Researcher: Which surface of the target does this minibinder cover?

Modeller: It covers the peptide-binding groove of the Caenorhabditis elegans syntrophin-1 PDZ domain, between a strand and a helix, plus a neighbouring hydrophobic patch bordered by lysines. All structures and binding effects discussed here are computed, not measured.

Researcher: The target sequence is: TVRVVKYDGNGLGISIKGGRDNNMPIVISKIFKGMAADQAGELFLDDVIISVNGENLLDASHEEAVRALKRAGRVVDLQVQYRR

The 93-residue starting binder is: SPAEEKLFQMVLAQVRALVRAYYGDRLKVSEEELRRLAKLIKDAGIIIQKEPGKRPELAEEAKKKVPEPLAPVFQDIIDDFAEYLADPGAEFV

A model of the two together, with the target as the first chain:
Amino acid sequence: TVRVVKYDGNGLGISIKGGRDNNMPIVISKIFKGMAADQAGELFLDDVIISVNGENLLDASHEEAVRALKRAGRVVDLQVQYRR
Amino acid sequence: SPAEEKLFQMVLAQVRALVRAYYGDRLKVSEEELRRLAKLIKDAGIIIQKEPGKRPELAEEAKKKVPEPLAPVFQDIIDDFAEYLADPGAEFV
Repeated sequence: TVRVVKYDGNGLGISIKGGRDNNMPIVISKIFKGMAADQAGELFLDDVIISVNGENLLDASHEEAVRALKRAGRVVDLQVQYRR
Repeated sequence: SPAEEKLFQMVLAQVRALVRAYYGDRLKVSEEELRRLAKLIKDAGIIIQKEPGKRPELAEEAKKKVPEPLAPVFQDIIDDFAEYLADPGAEFV
């Protein structure tokens, strides 16, 4: 579990791809330099996002995952798994 | 447009983060200049995404409009943003 703290209403500072509607898990496709996720230093490209604040994303559509991550509040607890 | 405003706000957030990280209190950058840099990066990144074969020329032209103290910020962000735009299905969060 990785805790990321957002600043000033900014997002996590990542991009995601995938979702059940794409027959793929939700994965981190980019970590934007300097933003919250990069500053946390524990998230990496191709990590699979399992849950956000306890909300499971394994069967989420792309849009559902985007909404869950955007609404997650200032402190975001991400459960991730390295893609192998 | 709403889509373009989202892109601008995304770039602006990264500009603020990197300026703070690189310079802290050593370089005072006005909100106007932060927004100007963000707009420059957004516009250049969109053009570079559409014409990737001209990427070095387009990035260099845009960089000439950037104050020298902020050039490292421009450089770090422009590649990230262009790559994001070129990646279908990616969504910033």

Each mutant builds on the incumbent, the best design so far. What does the binder swap F92W do?

Modeller: It ranks about the same, so F92 stays. On the binder's terminal strand, either ring lies against target F32 and M35, with tryptophan touching target G11 in place of G13.

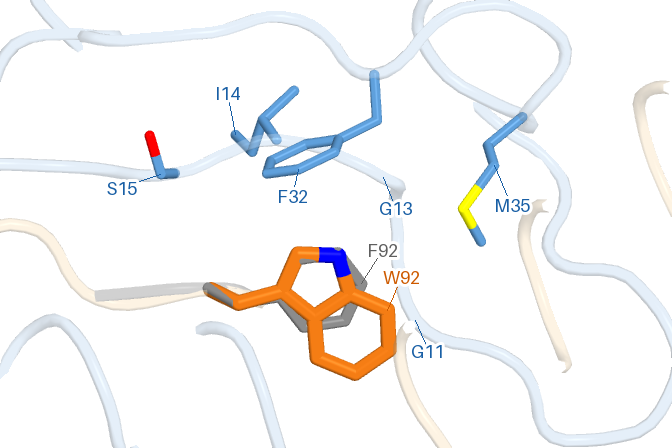
F92W is shown with the old side chain gray, the new one orange, and target residues including G11, F32 and M35 blue. Each close-up shows one of several predicted models, with close polar atoms joined by dashes; the discussion ignores those that don't recur across predictions.

Researcher: And Q14K/E91N?

Modeller: The predicted effect is strongly negative. In helix 1, Q14 normally rests on target F32 and M35 and hydrogen-bonds to the K33 backbone, while binder E91 forms a salt bridge with target K70. The mutant cannot be placed reliably; added positive charge may suit this lysine-rich surface poorly.

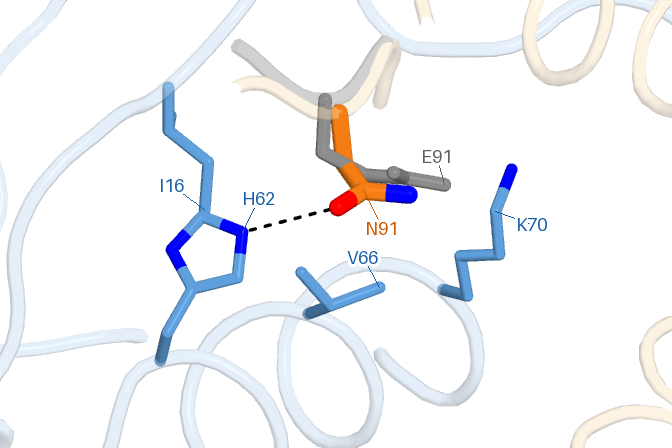
E91N is shown with target I16, H62, V66 and K70.

Researcher: What about K6E/K54L?

Modeller: It outperforms in silico and becomes the incumbent. Binder K6, in helix 1, sits near target K70, so reversing its charge plausibly relieves repulsion. Neither E6 nor L54, in helix 3, makes a lasting target contact here, and their contributions cannot be separated.

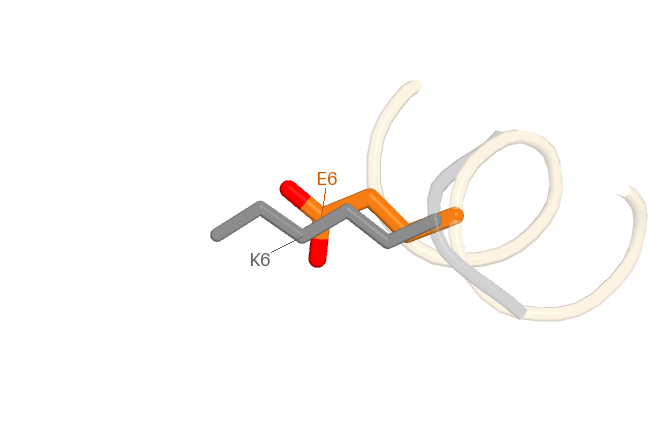
K6E is shown with no target residue near enough to draw.

Researcher: How does R20H/Y84E fare?

Modeller: It ranks worse. Y84, in helix 4, lies against target S15 and F32; glutamate hydrogen-bonds to S15 and still meets F32, but probably covers that ring less well. H20 also gives up a glancing contact with target Y7.

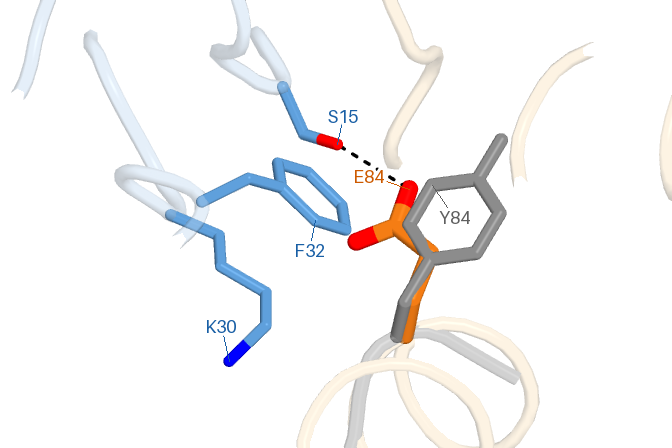
Y84E is shown with target S15, K30 and F32.

Researcher: And D87Q/V93H?

Modeller: That is expected to hurt badly. Binder loop residue 87 loses its salt bridge to target K17. At the binder's C-terminus, histidine keeps valine's backbone hydrogen bonds but loses side-chain contact with target I14 and K70, suggesting that a polar ring fits this greasy pocket poorly.

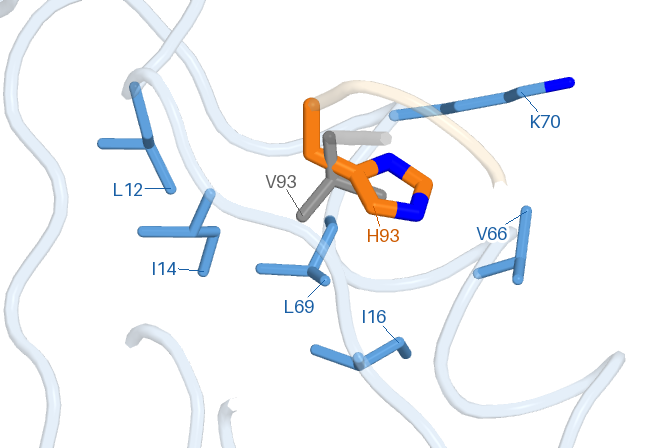
V93H is shown with target I14, V66, L69 and K70.

Researcher: What happens with L18Q/E83Q?

Modeller: It underperforms in silico. Binder residue 18 still touches target K33, but residue 83 trades its salt bridge with target K30 for a hydrogen bond. The missing charge may be responsible, or the loss of leucine's nonpolar surface.

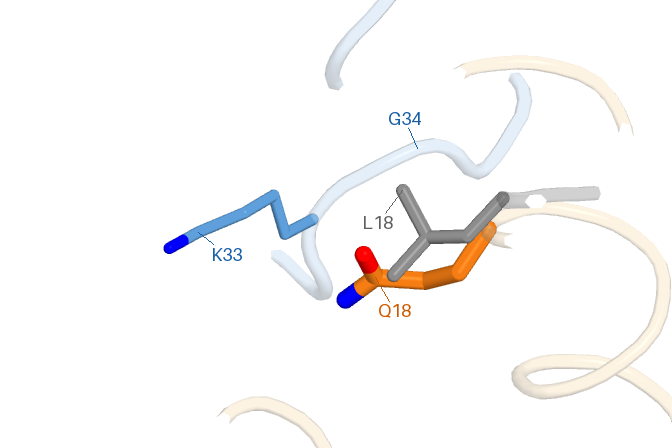
L18Q is shown with target K33 and G34.

Researcher: And R20Q/E68A?

Modeller: The pair is predicted to be tolerated, without displacing the incumbent. Only R20's faint touch on target Y7 disappears, and binder residue 68, in helix 4, has no stable target contact either way.

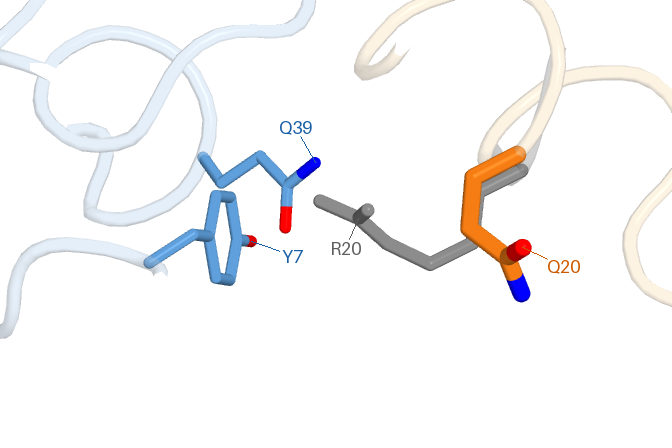
R20Q is shown with target Y7 and Q39.

Researcher: What about reversing both charges, with R20E/E68K?

Modeller: The predicted effect is neutral, and neither swap is kept. Neither new side chain engages the target, so charge seems to matter little at these positions.

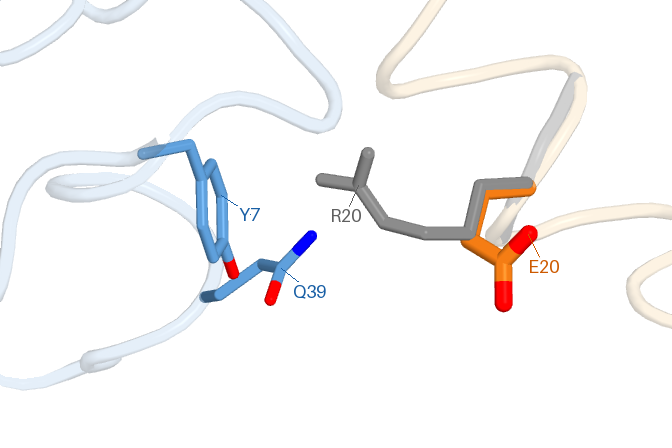
R20E is shown with target Y7 and Q39.

Researcher: How about Y84M/F92V?

Modeller: It ranks far worse. Both replacements still reach target F32, but M84 loses target S15, and V92 loses target G13 and M35. Removing two aromatic rings probably leaves the hydrophobic patch poorly covered.

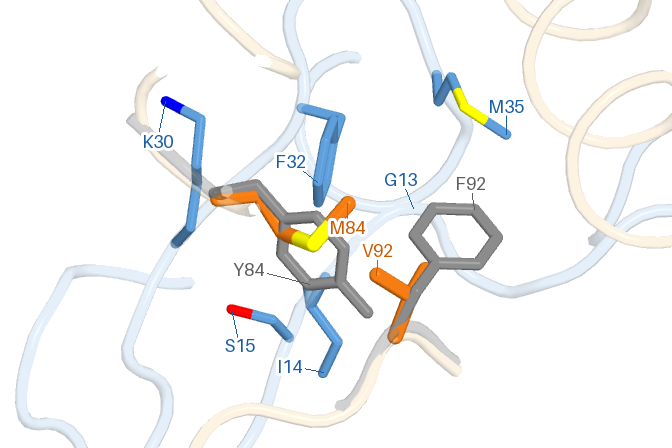
Y84M/F92V is shown with target G13, S15, F32 and M35.

Researcher: And M10E/I77V?

Modeller: The predicted effect is positive, and both swaps carry forward. Residue 10, in helix 1, loses its contact with target F32, while binder F81 gains one. Residue 77, in helix 4, stays off the target. Repacking may explain the gain, but neither swap can be credited alone.

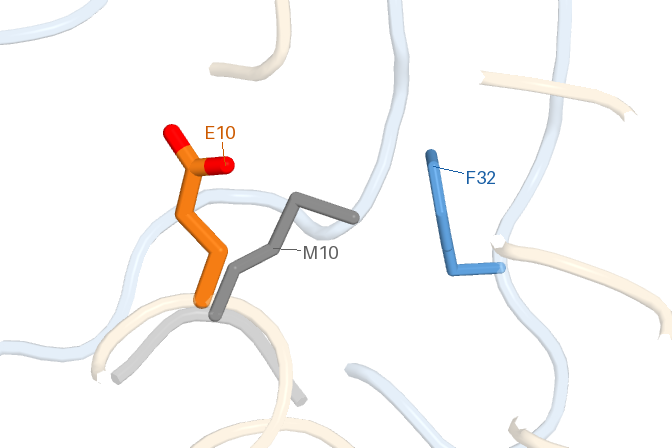
M10E is shown with target F32.

Researcher: What does E10M/Y22R do?

Modeller: It ranks level with the incumbent, which stays. Methionine returns to target F32 as binder F81 leaves it, and R22 loses tyrosine's light touch on target K33. That lysine's salt bridge moves from binder D76 to D80. These exchanges may roughly cancel.

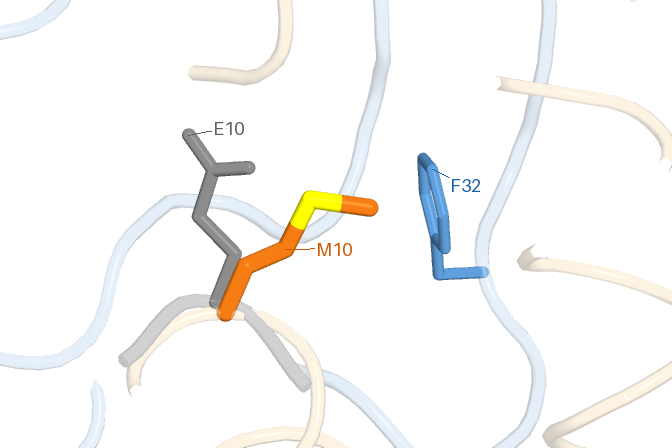
E10M is shown with target F32.

Researcher: And F81Y alone?

Modeller: It is predicted to be damaging. Either ring reaches target F32 from helix 4, but binder D76 loses its salt bridge to target K33, and binder R20 its contact with target Y7. Accommodating the hydroxyl may shift the helices.

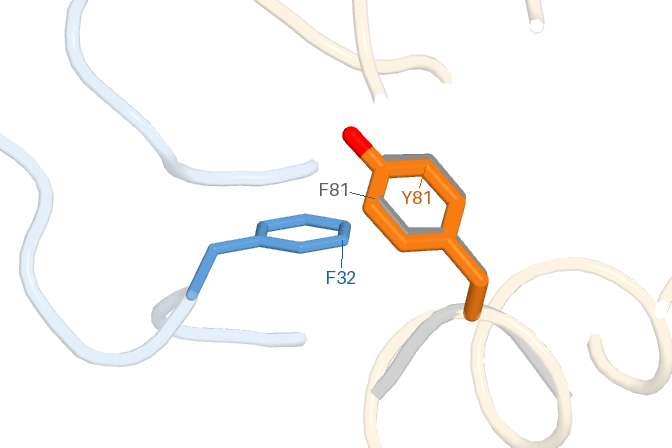
F81Y is shown with target F32.

Researcher: What about F81D/A90L?

Modeller: It underperforms severely in silico, with no trustworthy bound arrangement to inspect. In the incumbent, F81 meets target F32 and loop residue A90 meets target K17. A charge in the first site or extra bulk in the second could be disruptive.

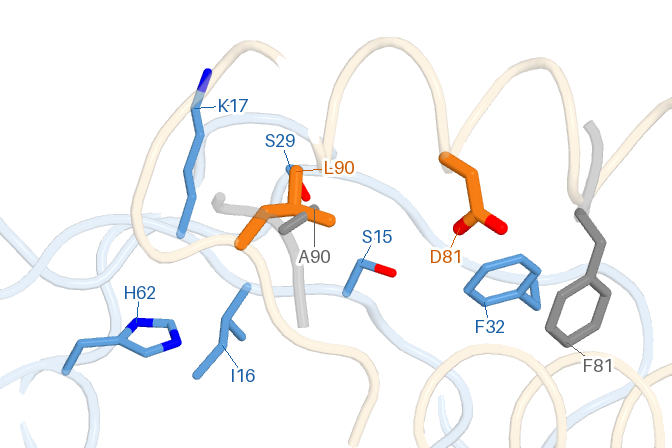
F81D/A90L is shown with target residues including K17, F32 and H62.

Researcher: How does A17Y compare?

Modeller: It ranks about equal and is not kept. From helix 1, alanine touches only target M35; tyrosine adds target Y7, G34 and A36, with a hydrogen bond to the Y7 backbone. There is apparently room here, but the extra contacts bring no predicted benefit.

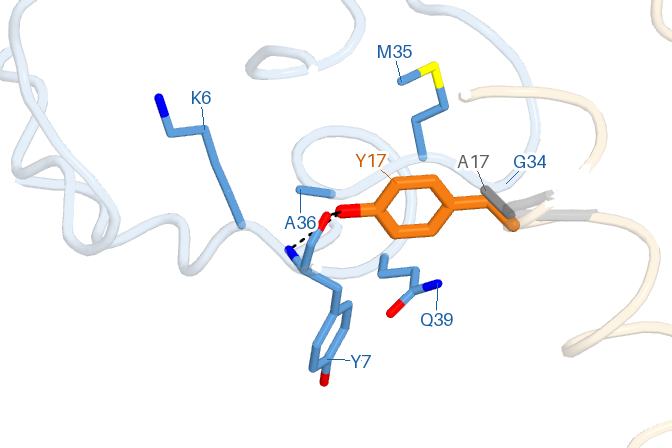
A17Y is shown with target Y7, G34, M35 and A36.

Researcher: And F74V?

Modeller: It is predicted to be advantageous and joins the incumbent. Neither side chain at this helix 4 position holds a target contact, so the contacts do not explain the gain. An effect on the binder's own packing is possible.

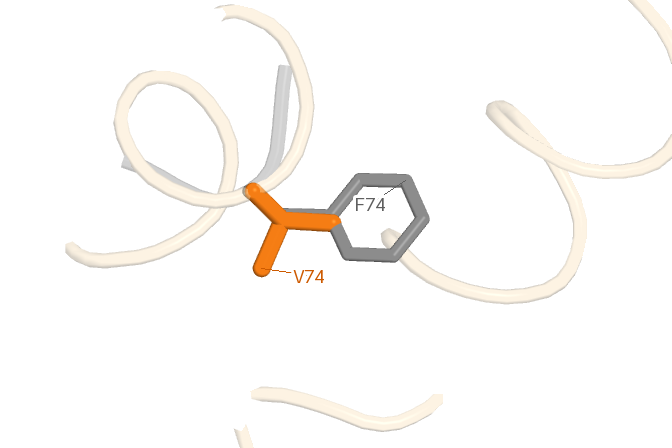
F74V is shown with no target residue within drawing range.

Researcher: What happens with D87A/V93I?

Modeller: It is expected to hurt. Isoleucine retains valine's pocket contacts and adds target I16, but alanine cannot pair with target K17. A salt bridge that binder E6 now makes with target K70 also disappears. The lost charge pairs may outweigh the fuller pocket.

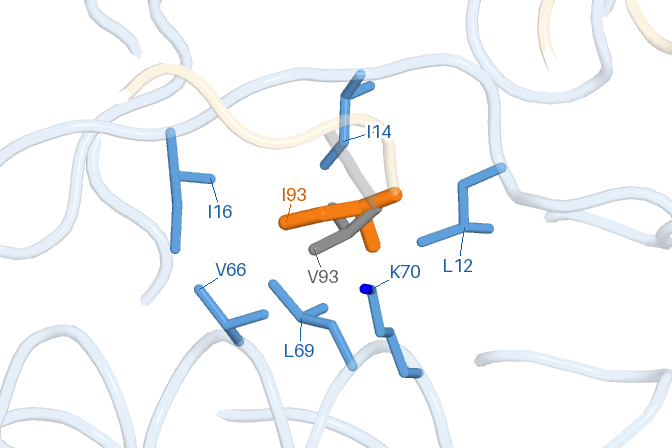
V93I is shown with target I14, I16, V66 and L69.

Researcher: And L18R/D87L?

Modeller: The predicted effect is sharply negative, and the binder's placement becomes uncertain. L18 ordinarily nestles against target K33 and G34, where arginine could be repelled, and L87 removes the acidic partner of target K17.

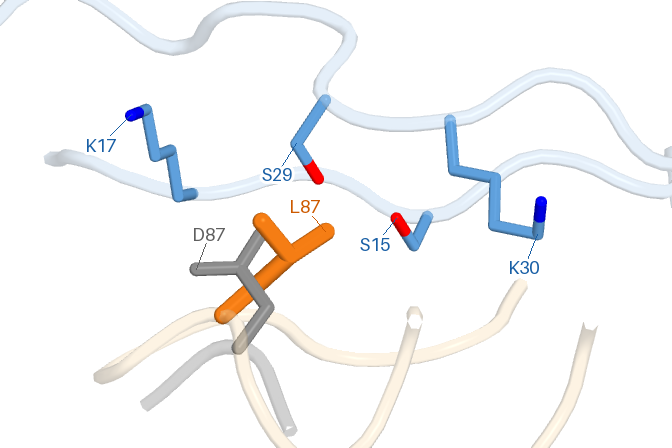
D87L is shown with target S15, K17, S29 and K30.

Researcher: How about F81L/F92N?

Modeller: It ranks worse. L81 no longer reaches target F32, while N92 keeps that contact but loses target M35. The bridge from binder E6 to target K70 goes too. Smaller side chains probably cover the patch less effectively than two phenyl rings.

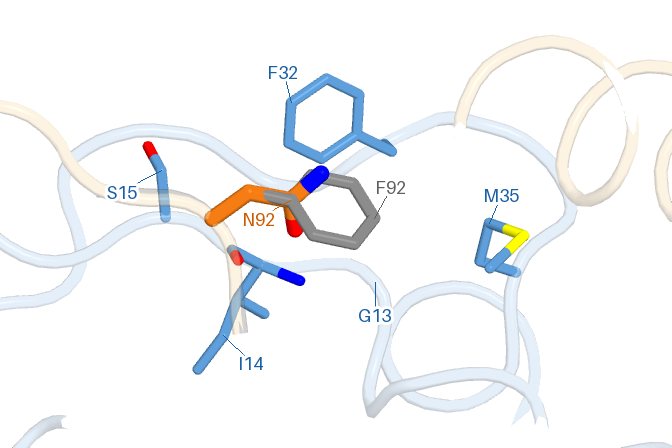
F92N is shown with target residues including F32 and M35.

Researcher: And Q14V/V93Y?

Modeller: It is predicted to be very damaging. V14 still meets target F32 and M35 but lacks glutamine's hydrogen bond to the K33 backbone. Y93 loses the backbone bond to target L12 and the packing against target I14 and V66, suggesting that tyrosine is too large for the pocket.

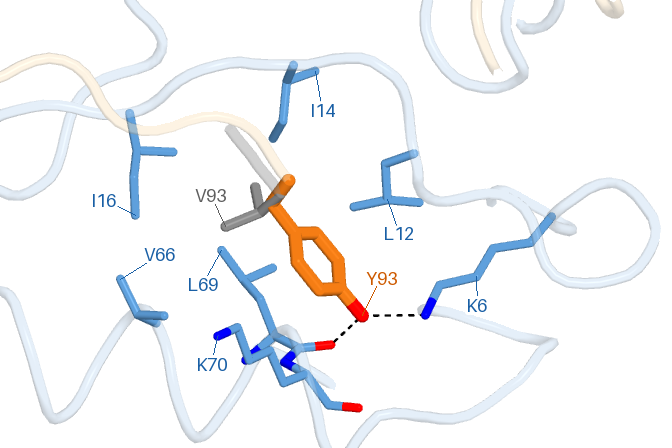
V93Y is shown with target L12, I14, V66, L69 and K70.

Researcher: Which design ranks best overall?

Modeller: The one carrying K6E/M10E/K54L/F74V/I77V. It ranks far better than the start, and its interface is predicted with confidence.

Its sequence is: SPAEEELFQEVLAQVRALVRAYYGDRLKVSEEELRRLAKLIKDAGIIIQKEPGLRPELAEEAKKKVPEPLAPVVQDVIDDFAEYLADPGAEFV

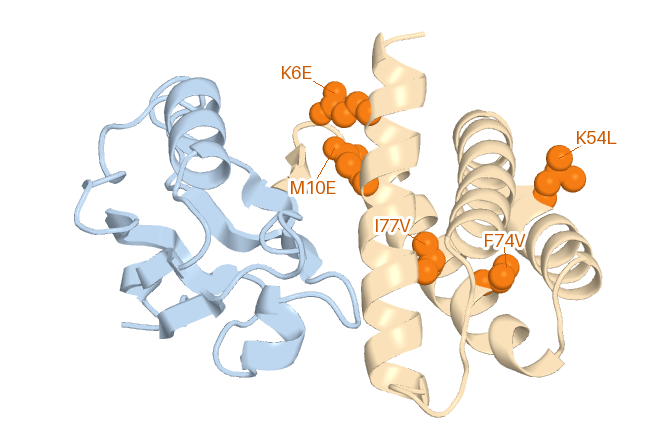
The whole final complex is shown with the target pale blue, the binder pale orange, and side chains that differ from the start as orange spheres.

Researcher: So what does this target want from a binder?

Modeller: The predictions favor a terminal strand that pairs with the backbone of target L12, G13, I14 and I16 and ends in a compact hydrophobic side chain, V93. Around target F32 and M35, they favor the binder's aromatic F81, Y84 and F92, with tryptophan tolerated at 92, alongside Q14 and its hydrogen bond. They also favor acidic partners for the target's lysines: E6 for K70, D76 for K33, D80 and E83 for K30, and D87 for K17, with nonpolar L18 beside K33.

They disfavor rings at binder position 93, tyrosine at 81, stripping away the aromatic cover, removing those acids, and pointing positive charge at the lysines. Most of these preferences are inferred from paired swaps, so the overall pattern is firmer than any single residue's share in it.